# Fitting a helical minibinder to a Sphingomonas DUF6894 protein

How can a small binder cover greasy side chains while also satisfying the polar and acidic groups beside them? Burying hydrophobic surface is favorable, but a polar group stripped of water needs a new partner. This site on a DUF6894 domain-containing protein from an unclassified Sphingomonas poses both demands.

The target sequence, which may be one domain of the protein: MPQYYFHIHNGSGLTPDEEGQDLPGPREAHAAALAGIRSLLAGEVDEGSLDLDGRLEITDALGEPVRTVPFAEAVAVTPPGRENR

The starting binder, 63 residues long: SLEDRIREYERLAREYARLVAAAGRDSEDGREYYRKYQHAKFKAKLNSIVLEERKKREEEEEE

Predicted starting complex, target first:
Amino acid sequence: MPQYYFHIHNGSGLTPDEEGQDLPGPREAHAAALAGIRSLLAGEVDEGSLDLDGRLEITDALGEPVRTVPFAEAVAVTPPGRENR
Amino acid sequence: SLEDRIREYERLAREYARLVAAAGRDSEDGREYYRKYQHAKFKAKLNSIVLEERKKREEEEEE
Repeated sequence: MPQYYFHIHNGSGLTPDEEGQDLPGPREAHAAALAGIRSLLAGEVDEGSLDLDGRLEITDALGEPVRTVPFAEAVAVTPPGRENR
Repeated sequence: SLEDRIREYERLAREYARLVAAAGRDSEDGREYYRKYQHAKFKAKLNSIVLEERKKREEEEEE
């Protein structure tokens, strides 16, 4: 089963994934990245903040780029309207 | 095991969340703890996805 690495790029810098994860293919790696990003963002929201300025870089076992997933791609954001008016 | 990895990353995420609160998120130490918190949360989720995939295959094999 192919192995994928999920490196986090955000305001804190680069957090490399040294462990990797076995997934059937790149489509599954992309879906896992979306789910993982959502888990991160949920934790931020629980703390009262949200920073969508980041991305996940997926590489294979050779270090070759497979896909880049912006955090904003993982969620649908509805900006506030003029609810008070 | 996958279950052990998930449990360990969840434990680390909780630990680093406490360290962030104690150090302050904008401090040098707090920013590093927050990065480690994010990594642990992300890895816990990834291992959970693989575990769920494994469970689906076991169910399809019928006993």

All structures and binding outcomes here come from computation rather than measurement.

At the start, the binder's second helix makes most of the contacts, while its first helix reaches target Glu19. Each step mutates the parent, meaning the best design so far, and mutations carry forward only if the variant ranks higher.

## Step 1: Gln38 to Tyr

Changing Gln38 to Tyr in the second helix leaves the ranking about the same. The glutamine hydrogen-bonds to target Asn10 and Glu44 and rests against Leu40. Tyrosine gives up the Asn10 bond but keeps the other two partners, and its added packing against Glu44 may offset the loss.

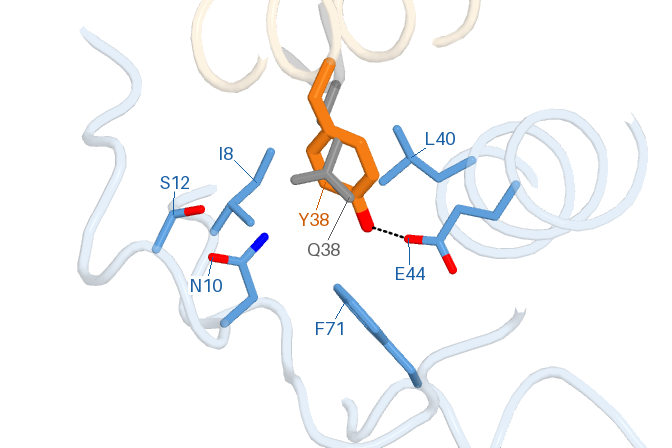
Gln38 to Tyr, with the old side chain gray, the new one orange and target residues, including Asn10, Leu40 and Glu44, blue. In every panel, a dashed line is a polar contact in that particular model; only those that persist from model to model count as bonds in the text.

## Step 2: Arg25 to Thr

Arg25 to Thr, in the binder's loop, ranks level with the parent. Arginine only grazes target Glu47 and Ser49, and threonine makes no lasting contact, so there seems to be little to lose.

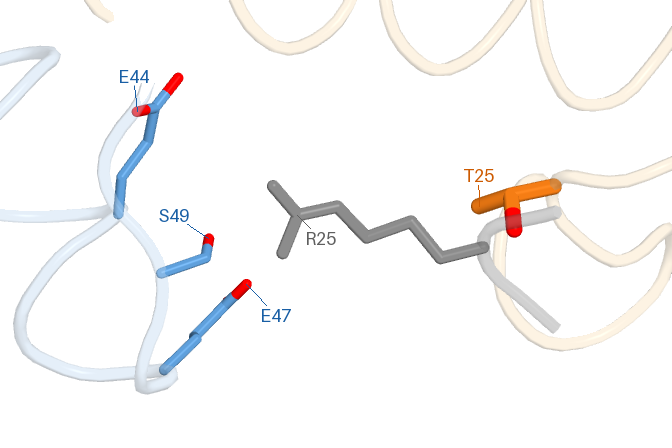
Arg25 to Thr near target Glu44, Glu47 and Ser49.

## Step 3: Tyr34 to Phe, Phe42 to Glu, Asn47 to Trp

Together, Tyr34 to Phe, Phe42 to Glu and Asn47 to Trp underperform severely in silico, and the variant cannot be placed reliably on the target. In the parent's second helix, Tyr34 brushes the target, Asn47 hydrogen-bonds to target Gln21, and Phe42 nestles among target Phe6, Ile8, Gly36, Leu40 and Leu56. A charge in that hydrophobic pocket is a likely culprit, though the three mutations are not separated.

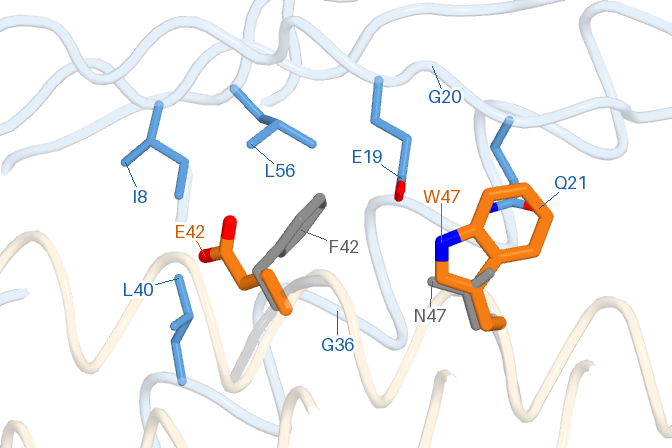
Phe42 to Glu and Asn47 to Trp, overlaid on the parent's pose beside target Ile8, Gln21, Leu40 and Leu56.

## Step 4: His39 to Gln

His39 to Gln, in the second helix, outperforms the parent in silico and is carried forward. Both side chains lie against target Thr15, but glutamine adds a hydrogen bond to the backbone of target Pro16. A flexible side chain may fit this target loop better than a rigid ring.

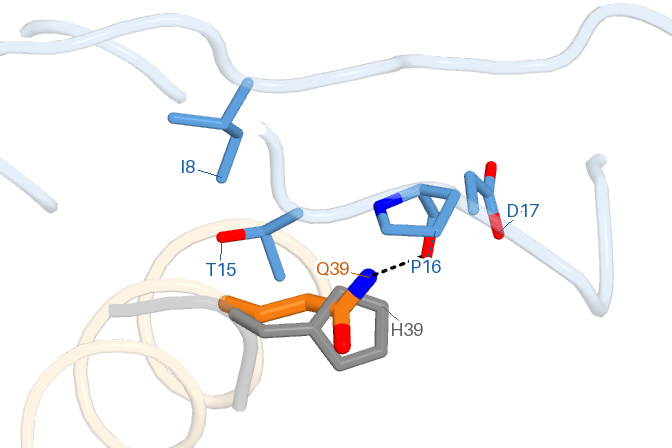
His39 to Gln beside target Thr15, Pro16 and Asp17.

## Step 5: Phe42 to His, Leu46 to Tyr, Arg57 to Ala

The variant with Phe42 to His, Leu46 to Tyr and Arg57 to Ala ranks far lower, with no dependable binding pose. In the parent, Phe42 fills the pocket, Leu46 touches target Phe6, Gln21 and Ala32, and Arg57, farther along the helix, hardly reaches target Pro24. A polar ring in the pocket or crowding at position 46 could each be responsible.

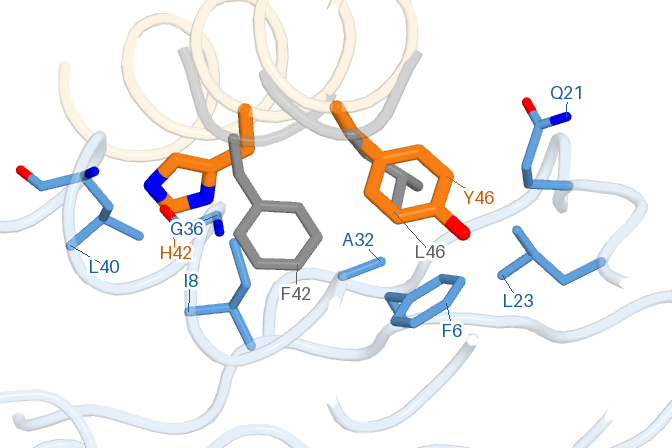
Phe42 to His and Leu46 to Tyr, overlaid on the parent's pose near target Phe6, Ile8, Gln21 and Ala32.

## Step 6: Lys45 to Gly

With Lys45 to Gly, the design ranks higher and becomes the parent. Lysine lies against Ala35, Gly36 and Ser39 on the target helix, which glycine only skims. New hydrogen bonds join binder Tyr37 to the backbone of target Gly43, binder Gln38 to target Ser12, and the binder's Lys41 backbone to target Ser39, although binder Arg5 loses its salt bridge to target Glu19. Glycine usually costs helix stability, but here removing a side chain may let the two helices settle closer.

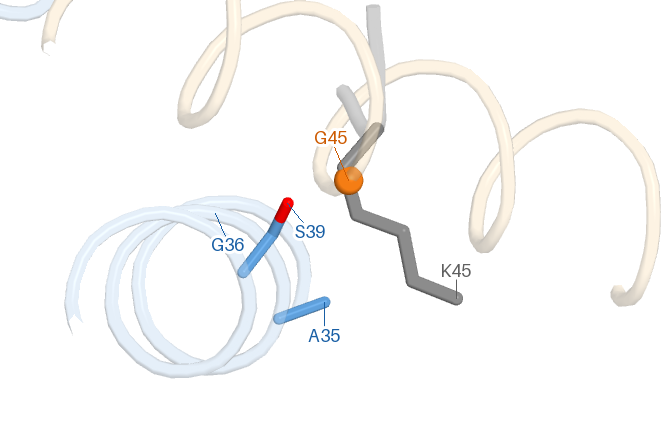
Lys45 to Gly opposite target Ala35, Gly36 and Ser39.

## Step 7: Ile49 to Val

Trimming Ile49 to Val makes no real difference to the rank. One helical turn beyond position 45, isoleucine touches target Ala32 and Ala35, while valine reaches only Ala35. The Ala32 contact appears dispensable.

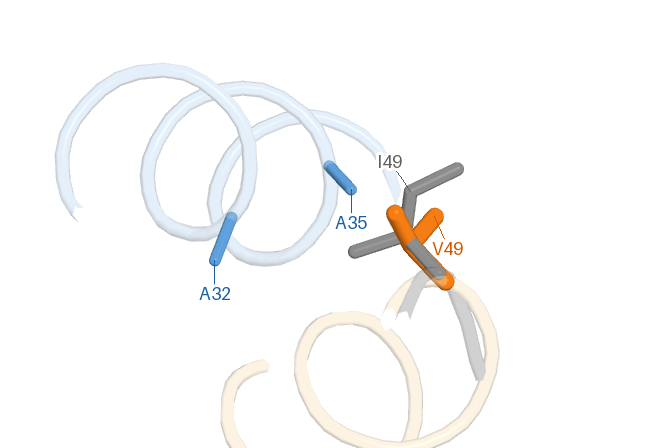
Ile49 to Val beside target Ala32 and Ala35.

## Step 8: Lys41 to Ser

Lys41 to Ser performs about like the parent in silico. Packing against target Ser39 disappears, but the hydrogen bond to it survives. That bond comes from the binder's helical backbone, which may explain why a shorter side chain is tolerated.

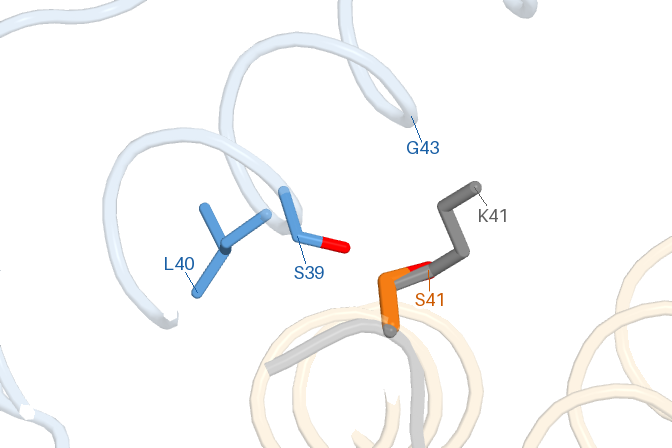
Lys41 to Ser near target Ser39, Leu40 and Gly43.

## Step 9: Gly45 to Phe

Gly45 to Phe underperforms in silico by a wide margin. The ring restores packing against target Ala35, Gly36 and Ser39, but binder Tyr37 and Gln38 lose the hydrogen bonds gained in step 6. Since lysine also ranks below glycine, bulk here probably props the helices apart.

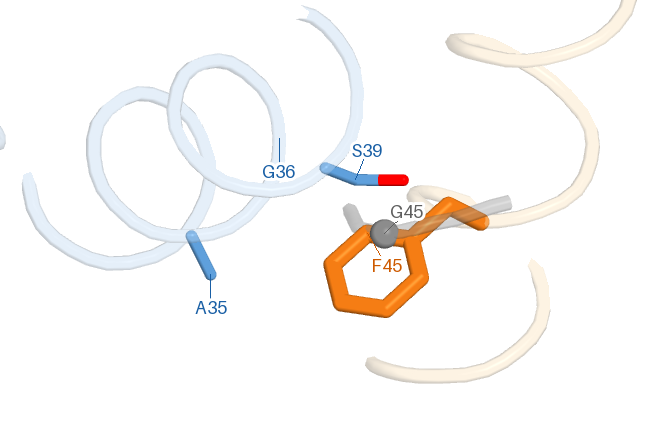
Gly45 to Phe opposite target Ala35, Gly36 and Ser39.

## Step 10: Arg35 to Lys

The ranking holds steady for Arg35 to Lys in the second helix. Arginine contacts target Ser12 and hydrogen-bonds to its backbone. Lysine lies along target Ser12 and Thr15 and bonds to the Leu14 backbone instead, suggesting that this loop accepts either long donor.

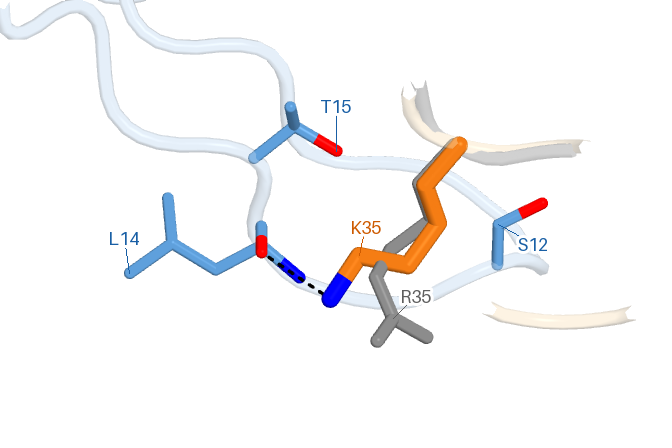
Arg35 to Lys alongside target Ser12, Leu14 and Thr15.

## Step 11: Phe42 to Trp

On its own, Phe42 to Trp ranks far lower than the parent. Tryptophan still meets target Phe6, Ile8, Gly36, Leu40 and Leu56, but loses phenylalanine's contacts with Ala33 and Ile37. The larger ring probably seats less well, which implies that the pocket selects for shape as well as hydrophobicity.

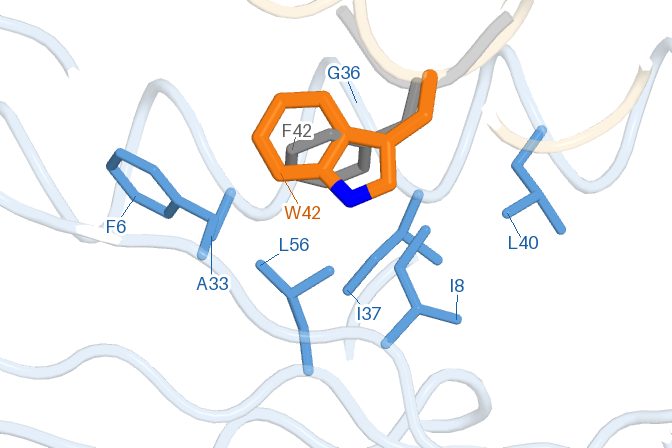
Phe42 to Trp among target Phe6, Ile8, Ala33, Ile37, Leu40 and Leu56.

## Step 12: Arg5 to Lys, Arg25 to Ile, Ile49 to Val

Combining Arg5 to Lys, Arg25 to Ile and Ile49 to Val gives roughly a tie with the parent. Position 5 in the first helix and position 25 in the loop lose faint contacts with target Gln21 and Glu47, respectively. Valine again keeps target Ala35 and drops Ala32. All these losses seem peripheral.

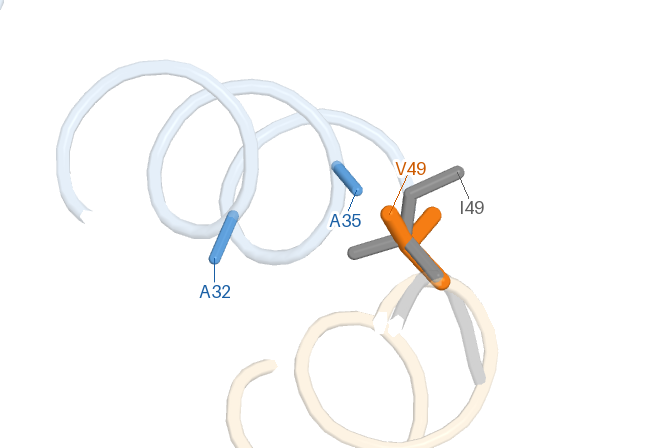
Ile49 to Val next to target Ala32 and Ala35.

## Step 13: Gln39 to Leu

Gln39 to Leu ranks about even, so glutamine stays. Leucine cannot hydrogen-bond to target Pro16, but it keeps the Thr15 contact and adds one with target Ile8. Hydrophobic packing may substitute for the bond, or the gain in step 4 may owe something to simply removing histidine.

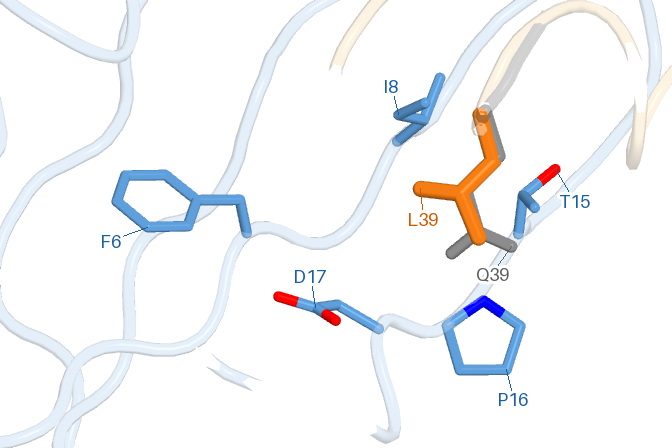
Gln39 to Leu near target Ile8, Thr15 and Pro16.

## Step 14: Tyr37 to Phe, Leu46 to Val, Ile49 to Arg

As a set, Tyr37 to Phe, Leu46 to Val and Ile49 to Arg outperform the parent in silico, and all three second-helix mutations are kept. Lacking a hydroxyl, Phe37 loses the bond to the target's Gly43 backbone but lies against both Gly43 and Glu47. The smaller Val46 retains target Gln21 and Ala32 while releasing Phe6, and Arg49 retains only target Ala35.

Elsewhere, binder Arg25 and Gln38 gain hydrogen bonds to target Ser49 and Glu44, respectively, and binder Lys41 meets target Gly43. The binder may have shifted subtly along the target helix, but no single mutation can take the credit.

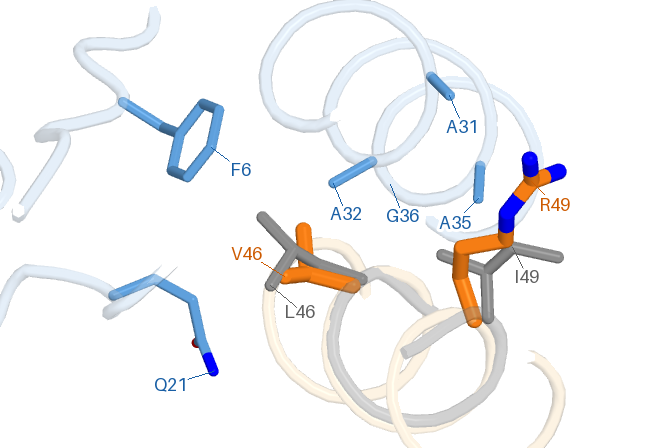
Leu46 to Val and Ile49 to Arg near target Phe6, Gln21, Ala32 and Ala35.

## Step 15: Glu60 to Leu

Glu60 to Leu leaves the design ranked much as before. Neither side chain, near the end of the second helix, holds a contact with the target. Binder Arg25 loses its bond to target Ser49, a distant change that the local contacts do not explain.

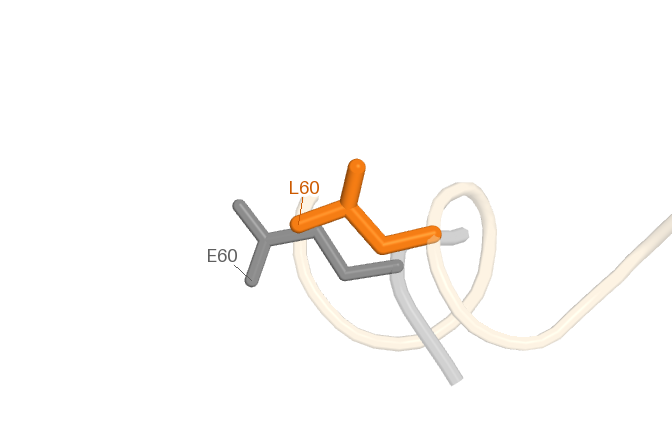
Glu60 to Leu, with no target residue close enough to draw.

## Step 16: Gln38 to Asp, Gln39 to His, Val50 to Thr

A variant carrying Gln38 to Asp, Gln39 to His and Val50 to Thr ranks lower. Asp38 keeps the hydrogen bond to target Asn10, loses those to Ser12 and Glu44, and puts a negative charge near that glutamate. His39 gives up the bond to target Pro16, while Thr50, like valine, makes only glancing contact. Charge repulsion and the reversal of step 4 are both plausible causes.

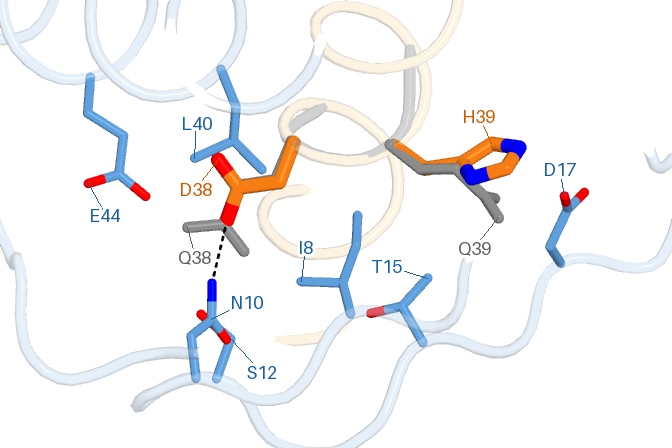
Gln38 to Asp and Gln39 to His near target Asn10, Ser12, Thr15 and Glu44.

## What this target wants from a binder

The best design comes from step 14 and ranks far higher than the start, with a confidently predicted interface. It carries Tyr37 to Phe, His39 to Gln, Lys45 to Gly, Leu46 to Val and Ile49 to Arg.

Its sequence: SLEDRIREYERLAREYARLVAAAGRDSEDGREYYRKFQQAKFKAGVNSRVLEERKKREEEEEE

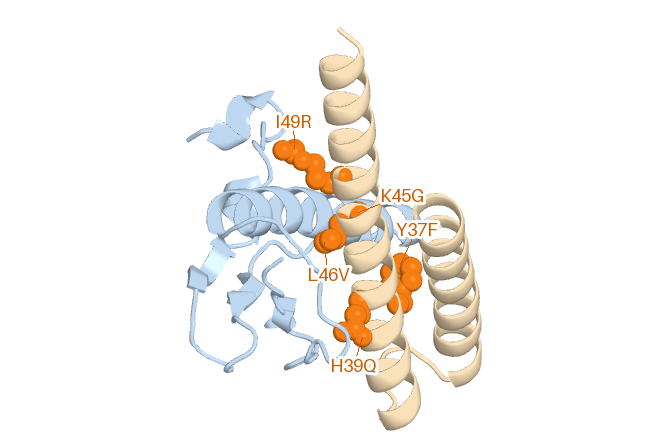
The final complex, with the target pale blue, the binder pale orange and side chains that differ from the start as orange spheres.

The predictions favor a binder helix with phenylalanine at position 42, seated in the pocket around target Phe6, Ile8 and Leu56, and glycine at position 45, facing the target helix. Binder Phe37, Val46 and Arg49 flank this core and are favored as a group.

At the polar rim, the favored design uses a neutral Gln38 to hydrogen-bond with target Asn10, Ser12 and Glu44. Binder position 39 accepts glutamine or leucine, and position 35 arginine or lysine. Binder Lys43 forms salt bridges with target Asp17 and Glu19, and binder Tyr9 bonds to the same glutamate, though no step tests either position.

The predictions argue against bulk at binder position 45, tryptophan at 42 and histidine at 39. Polar or charged residues at 42 and an acid at 38 also look unfavorable, although that evidence comes only from combined mutations.